# Minibinder variants against a TIL domain-containing protein

The target is a TIL domain-containing protein from Ditrysia.

Target sequence: MTYWKYILCIYLLSFVSCEEKTTANVTCGPNEYLDDCPTKCPSDYCPKYDGEDRFACNKPKICPKPACKCRFNYRRACNGTCIPTRNCPPFPCNRPNEVFNPCPPLCPTDQCSQATPTGECPPQFGNILIVLPCNPRCRCKPHYWRNNGVCVPYDQCPNIIAAQTNSTECEEYEDAAIPL

Starting minibinder: GYEKMIEEMKDELETYSFPPELKHFLEVLIQVLEAKVKGDEKRAKALIDSLRREFGGFPKIRELLKYLSQ

Modelled complex:
Amino acid sequence: MTYWKYILCIYLLSFVSCEEKTTANVTCGPNEYLDDCPTKCPSDYCPKYDGEDRFACNKPKICPKPACKCRFNYRRACNGTCIPTRNCPPFPCNRPNEVFNPCPPLCPTDQCSQATPTGECPPQFGNILIVLPCNPRCRCKPHYWRNNGVCVPYDQCPNIIAAQTNSTECEEYEDAAIPL
Amino acid sequence: GYEKMIEEMKDELETYSFPPELKHFLEVLIQVLEAKVKGDEKRAKALIDSLRREFGGFPKIRELLKYLSQ
Repeated sequence: MTYWKYILCIYLLSFVSCEEKTTANVTCGPNEYLDDCPTKCPSDYCPKYDGEDRFACNKPKICPKPACKCRFNYRRACNGTCIPTRNCPPFPCNRPNEVFNPCPPLCPTDQCSQATPTGECPPQFGNILIVLPCNPRCRCKPHYWRNNGVCVPYDQCPNIIAAQTNSTECEEYEDAAIPL
Repeated sequence: GYEKMIEEMKDELETYSFPPELKHFLEVLIQVLEAKVKGDEKRAKALIDSLRREFGGFPKIRELLKYLSQ
């Protein structure tokens, strides 16, 4: 009376064996991980020009086939090998007073609005996706800050010029003698 | 101010895909910020020290953790 249950168990074991073999064959290379739900962006490859990358991708509604992706802060070189992002080859910077930076500092921008006399920038956390990975970019060279897309010296930032003018006017007023 | 940043980070974790290492870092970073909001400096320091041990090889993460230790 119980032989039928025994036959059914053997039949079910055969199905399980087939499924296990299909899942065991994916092996990722060095500095890669298996992503069970990969996105198309960002590209795994080193960027070829300034501003190529997007770092934020929505979770897929339906997961595509699992794929090997580079680790956090790694990108594929031309040969497909995952290398540290800061070792990506430089691309040209075609504007005056710009230099290639493979891993710009945590300070999020080189804009005049962020300019300081010492070159220090306050950290900004509102764009964590942008600031944490290395993001190879063309940045203003040291002591230069960006005004309307052009890297200018600290003293030529509009906000700095305005502050210096106002300070001078206040000093002249304070030096004026005022009778009782 | 970290309360708005905590909300934004939680929303980003729900919305976007991240590499597993970065997702884990962000989850622990939220705990650091929550501890700082509560004034629990002992817990915040312990979590920061844990992140330094695990992620200290990443330059920008070192910069961020240095700032948070002030």

Every structure and binding outcome here comes from computational prediction, and none has been measured.

## The binder's first helix and the loop beyond it

The first candidate puts Glu12Phe+Ser17Asp into the starting binder, our template until something beats it. Glu12, in helix 1, rests against target Leu129, while loop residue Ser17 shares a backbone hydrogen bond with target Cys57. The variant's predicted engagement with the target fades sharply. No reliable bound arrangement emerges, and neither replacement can be blamed alone.

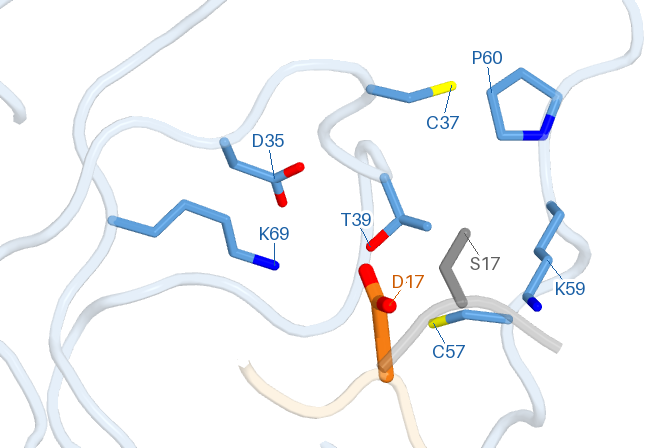
Ser17Asp near target Thr39, Cys57 and Lys59, with the old side chain gray, the new one orange and target residues blue. The close-ups each come from a single predicted structure, whose polar contacts are dashed; the description keeps to bonds found in a majority of the models.

Tyr2Arg+Ile61Leu changes two light contacts: Tyr2 in helix 1 grazes target Phe125, and Ile61 in helix 4 grazes target Phe72 and Leu132. Honestly, the modelled mutant looks like a big step backward. Its placement is too uncertain for contacts to explain why.

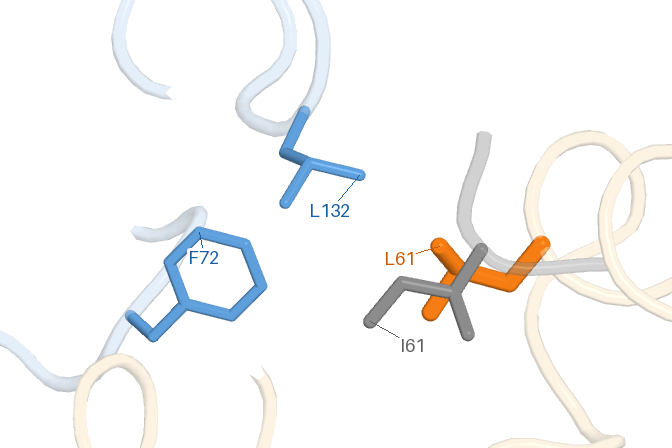
Ile61Leu, overlaid on the template's pose, beside target Phe72 and Leu132.

In Glu12Phe+Phe25Ser, the outgoing glutamate touches target Leu129, and the outgoing helix 2 phenylalanine touches target Leu132. Under this pair, computed affinity moves steeply downward. The binder finds no convincing position. Losing a large hydrophobic ring could be costly, but so could losing the glutamate.

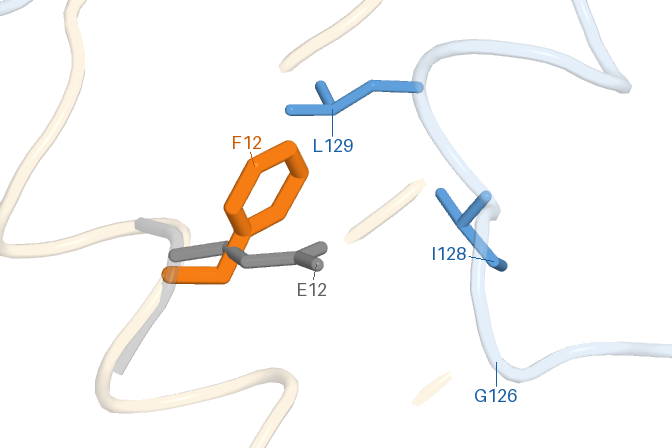
Glu12Phe, overlaid on the template's pose, beside target Gly126, Ile128 and Leu129.

Phe18Leu alters a binder loop residue that leans on target Leu129. If it is introduced, the predicted verdict for binding is improvement. Leucine keeps that contact, and binder Ser17 now also meets target Lys59. Perhaps the smaller hydrophobe lets the loop settle closer. This candidate becomes the template.

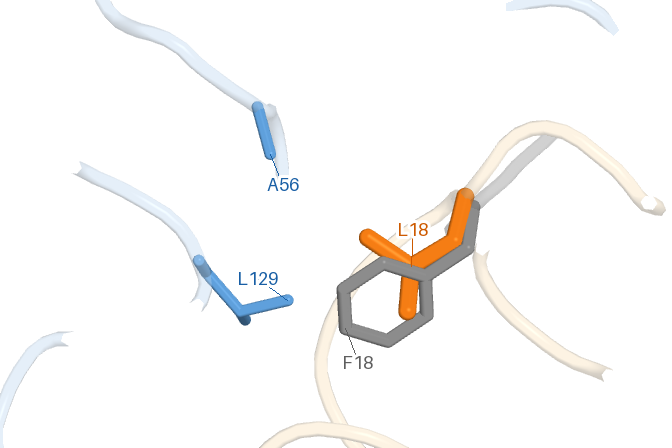
Phe18Leu with target Ala56 and Leu129.

## Around target Arg71 and Phe72

Met5Arg+Leu22Ile replaces a helix 1 methionine lying on target Phe125 and a helix 2 leucine touching target Phe72 and Leu129. Compared with the template, its predicted binding is judged far worse. There is no dependable complex to inspect, though a charge beside a hydrophobic patch and altered branching are both plausible liabilities.

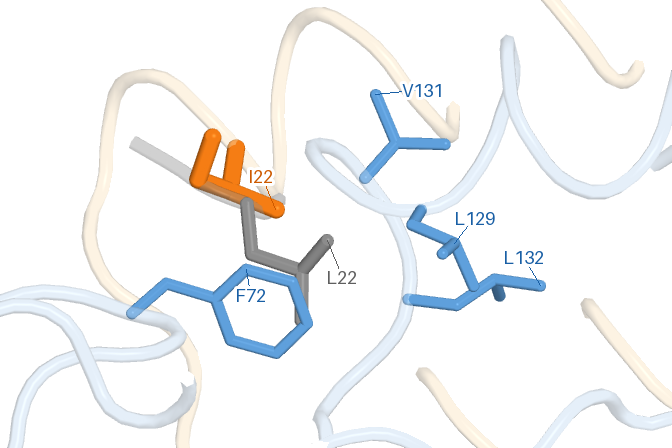
Leu22Ile with target Phe72, Leu129, Val131 and Leu132.

Next is Met9Val+Gly57Glu. Met9 in helix 1 only brushes target Ile128, and Gly57, in a binder loop, has no consistent partner. Against the template, this variant wins on predicted affinity. Val9 makes no lasting contact, whereas Glu57 forms a salt bridge with target Arg71. That charge pair is a tempting explanation, but the replacements are not tested separately. Both enter the template.

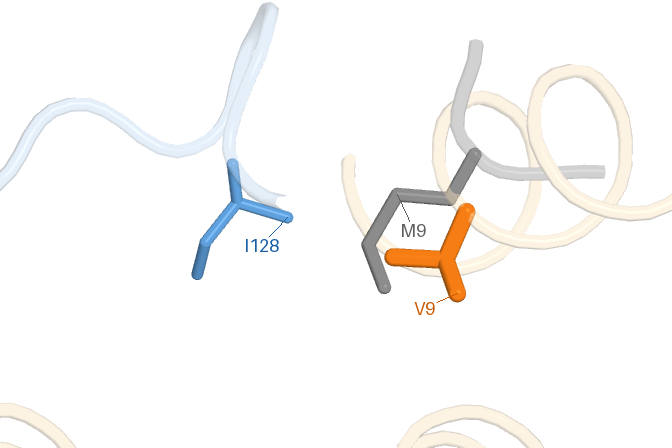
Met9Val beside target Ile128.

Glu21Ile changes a helix 2 residue that lies against target Arg71 and Phe72, forming a salt bridge with the former and a hydrogen bond to the latter's backbone. Modelled engagement falls away dramatically. Isoleucine retains only the Phe72 packing, and binder Pro19 loses touch with that residue. The site apparently needs polar interactions that a hydrocarbon cannot supply.

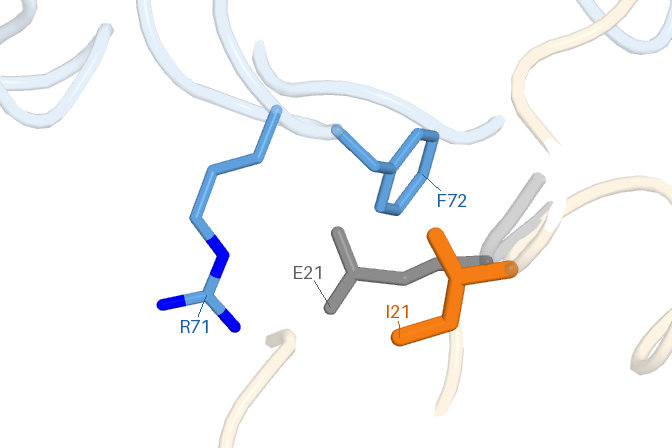
Glu21Ile with target Arg71 and Phe72.

## Helix 1 and the target loops facing it

Glu12Val+Ser17Leu replaces the glutamate on target Leu129 and the serine that touches target Lys59 and pairs backbones with target Cys57. Frankly, the prediction looks like a major setback. No trustworthy docking results, so any poor fit of the new hydrophobes is conjecture.

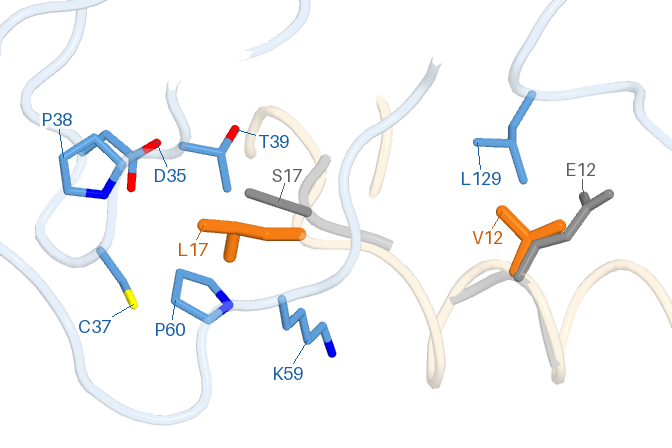
Glu12Val+Ser17Leu, overlaid on the template's pose, near target Thr39, Lys59 and Leu129.

Glu8Tyr puts a ring where helix 1 meets target Gly126. With this replacement, expected affinity hardly moves. Tyrosine keeps the same partner, and binder Glu63 picks up target Pro105. A glycine offers little surface, which may be why the ring adds nothing obvious. The template keeps Glu8.

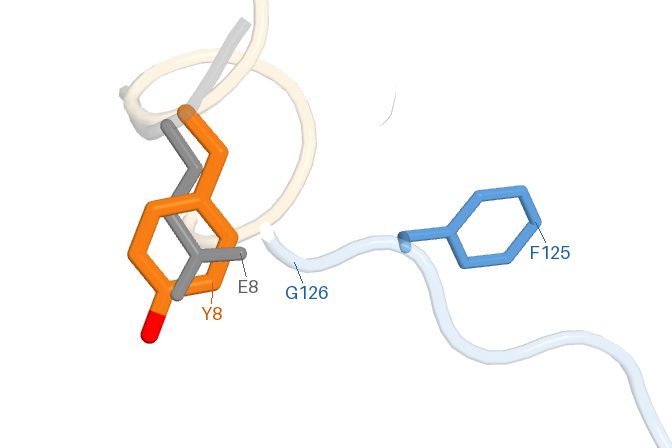
Glu8Tyr with target Phe125 and Gly126.

Tyr16Arg swaps a binder loop residue resting on target Ala56 and Leu129. The computed verdict for binding is essentially no change. Arginine still touches Ala56 and hydrogen-bonds to its backbone and to target Asn58, but leaves Leu129. Polar gains may simply offset lost packing, and Tyr16 stays.

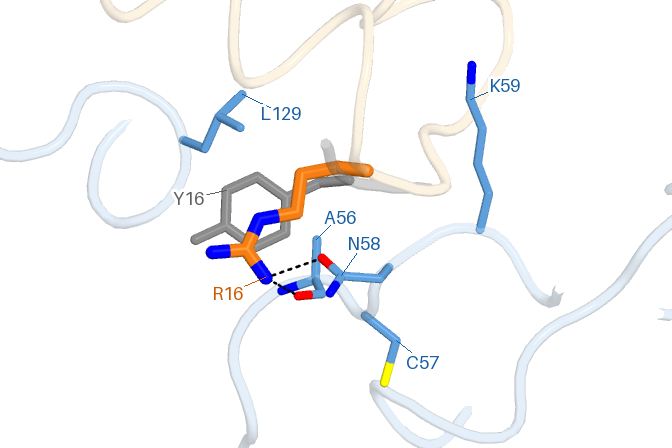
Tyr16Arg with target Ala56, Asn58 and Leu129.

Met5Phe+Leu26Gly changes the methionine on target Phe125 and a helix 2 leucine that just reaches target Leu129. Set beside the template, its modelled binding is judged better. Phe5 spans target Pro123, Phe125 and Ile128, while Gly26 remains marginal. Binder Val9 gains target Ile128 and Leu129, and binder Glu12 gains target Asn127, although binder Lys60 and Leu64 shed some packing. The broad ring may seat helix 1 more snugly, or the glycine may make room. Both replacements are carried forward.

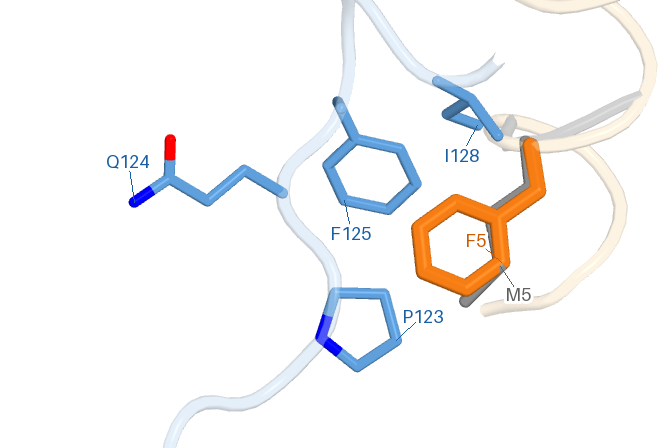
Met5Phe with target Pro123, Phe125 and Ile128.

Val9Met+Glu12Tyr acts on this updated template, where Val9 touches target Ile128 and Leu129. Glu12 now lies along target Asn127 through Leu129 and hydrogen-bonds to the backbone of Ile128, Leu129 and Ile130. The candidate loses on predicted affinity. Met9 keeps valine's partners, but Tyr12 touches target Leu129 and Ile130 without those hydrogen bonds. A carboxylate suits exposed backbone NH groups, so its removal is the likelier cause.

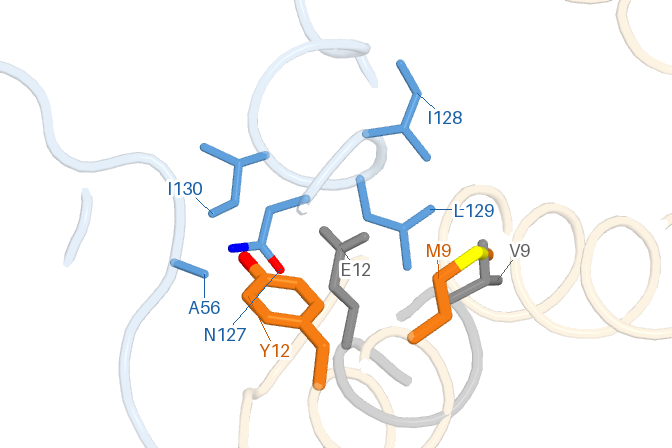
Val9Met+Glu12Tyr with target Ala56 and Asn127 through Ile130.

Glu12Phe+Pro59Asp replaces the same backbone-binding glutamate and a helix 4 proline that sits against target Arg86. Engagement is predicted to weaken. Asp59 makes a salt bridge with Arg86, but Phe12 merely rests on target Leu129 and Ile130, and binder Val9 loses its packing. The new charge pair seems unable to cover the losses along helix 1.

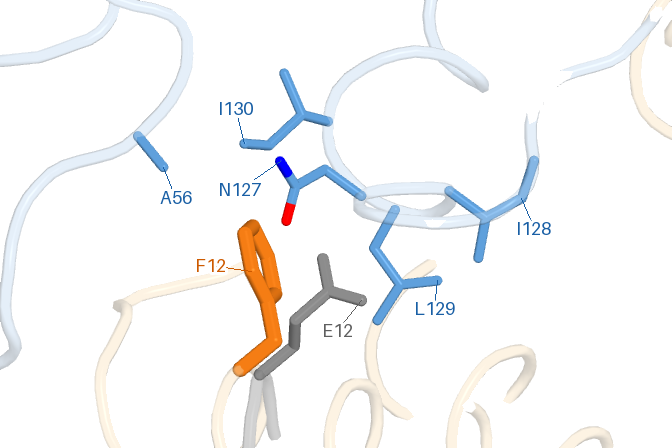
Glu12Phe with target Ala56 and Asn127 through Ile130.

Phe5Pro+Glu12Tyr exchanges the ring covering target Pro123, Phe125 and Ile128, along with the glutamate holding the nearby backbone. Honestly, this looks like a step backward in the model. Pro5 reaches only Phe125, and Tyr12 touches target Ala56, Leu129 and Ile130 without hydrogen bonding. Either loss could matter, and proline may also disturb the helix.

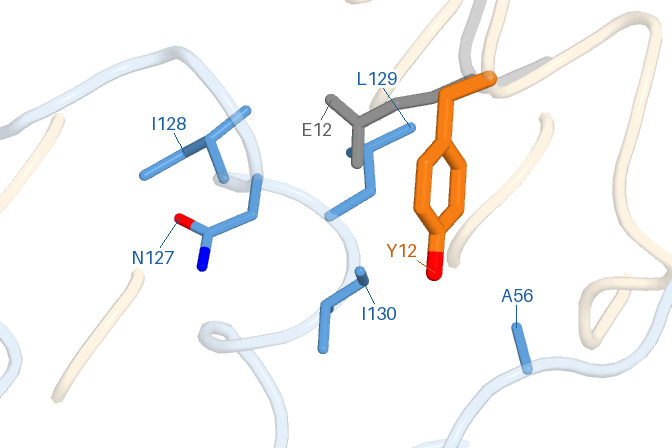
Glu12Tyr with target Ala56 and Asn127 through Ile130.

## Around target Phe72 and Leu132

Pro19Leu+Glu63Val involves two sites. Binder loop residue Pro19 sits on target Tyr33 and Phe72. Glu63 in helix 4 touches target Pro105 and Leu106 and hydrogen-bonds to the backbone of Leu106 and Cys107. Under these replacements, computed affinity moves downward. Leu19 keeps both aromatic partners, while Val63 only skims Cys107. Lost backbone bonds are a reasonable suspect, though proline's rigidity may count too.

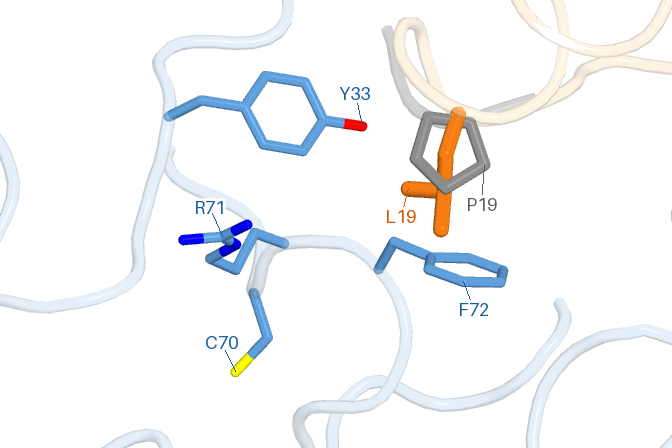
Pro19Leu with target Tyr33, Arg71 and Phe72.

Leu22Ile now appears alone, at a position touching target Phe72, Leu129 and Leu132. The predicted verdict for binding is impairment. Isoleucine keeps those partners, and nearby contacts shuffle: binder Leu18 gains target Leu129, for instance, while binder Val9 loses target Ile128. Branching closer to the backbone may shift how the binder sits.

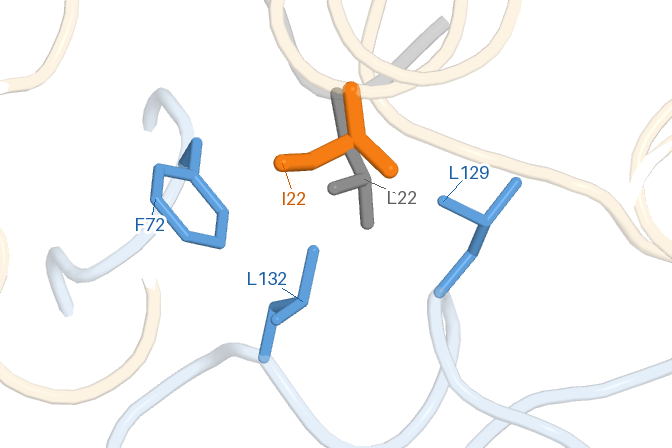
Leu22Ile with target Phe72, Leu129 and Leu132.

Ile61Leu is also taken alone, with Ile61 now nestled against target Phe72 and Leu132. Relative to the template, its computed binding is judged worse. Leucine touches the same residues, while binder Leu22 gains target Pro133 and binder Val9 loses target Ile128. These contacts offer no clear explanation, though a close shape preference would fit.

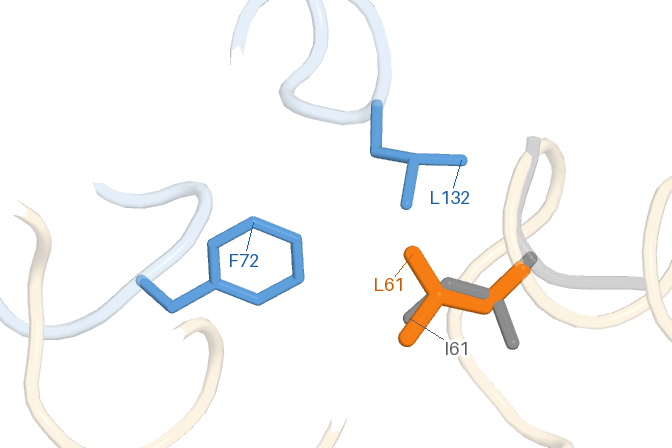
Ile61Leu with target Phe72 and Leu132.

Ile61Trp puts an aromatic side chain at that same contact with target Phe72 and Leu132. Against the template, it loses heavily on predicted affinity. Tryptophan keeps Phe72 but gives up Leu132, and binder Val9 and Ser17 lose target Ile128 and Thr39, respectively. Together with the leucine result, this suggests a space matched to isoleucine in both size and shape.

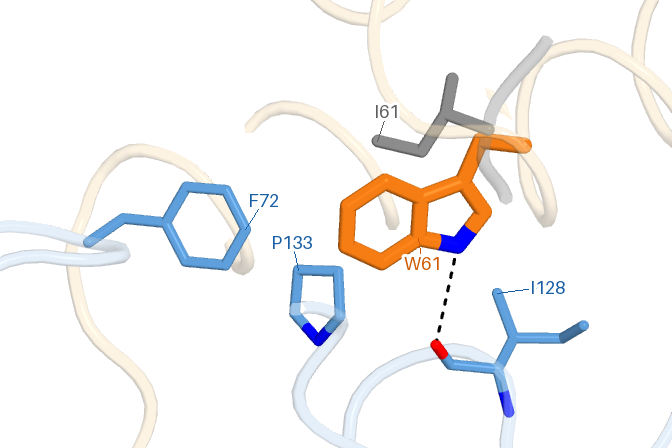
Ile61Trp, with the template overlaid on the new pose, near target Phe72, Ile128 and Pro133.

## The whole interface

The best design carries Met5Phe+Met9Val+Phe18Leu+Leu26Gly+Gly57Glu and is predicted to bind far better than the start. Only Phe18Leu has its benefit isolated, since the others arrive in pairs.

Final sequence: GYEKFIEEVKDELETYSLPPELKHFGEVLIQVLEAKVKGDEKRAKALIDSLRREFGEFPKIRELLKYLSQ

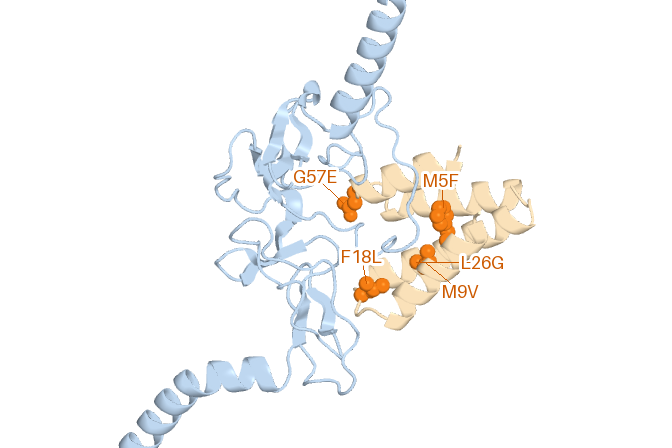
The final complex, with the target pale blue, the binder pale orange and side chains that differ from the start as orange spheres.

The predictions favor well-fitted hydrophobes against this target's loops. Binder Phe5 and Val9 cover the patch formed by target Pro123, Phe125, Ile128 and Leu129, while binder Leu22, Phe25 and Ile61 cluster around target Phe72, Leu129 and Leu132. Shape appears to matter: position 22 prefers leucine to isoleucine, position 61 prefers the reverse, and position 18 prefers leucine to phenylalanine.

They also favor glutamates that reach target backbone or Arg71. Binder Glu21 has the cleanest evidence. Every candidate lacking Glu12 fares worse, though always with a second replacement, and support for Glu57 and Glu63 likewise comes from pairs. Binder positions 8 and 16 look more forgiving, accepting tyrosine and arginine, respectively.

On these predictions, avoid trading the binder's backbone-binding glutamates for hydrophobic or aromatic residues, avoid tryptophan at 61, and be wary of arginine or proline at 5.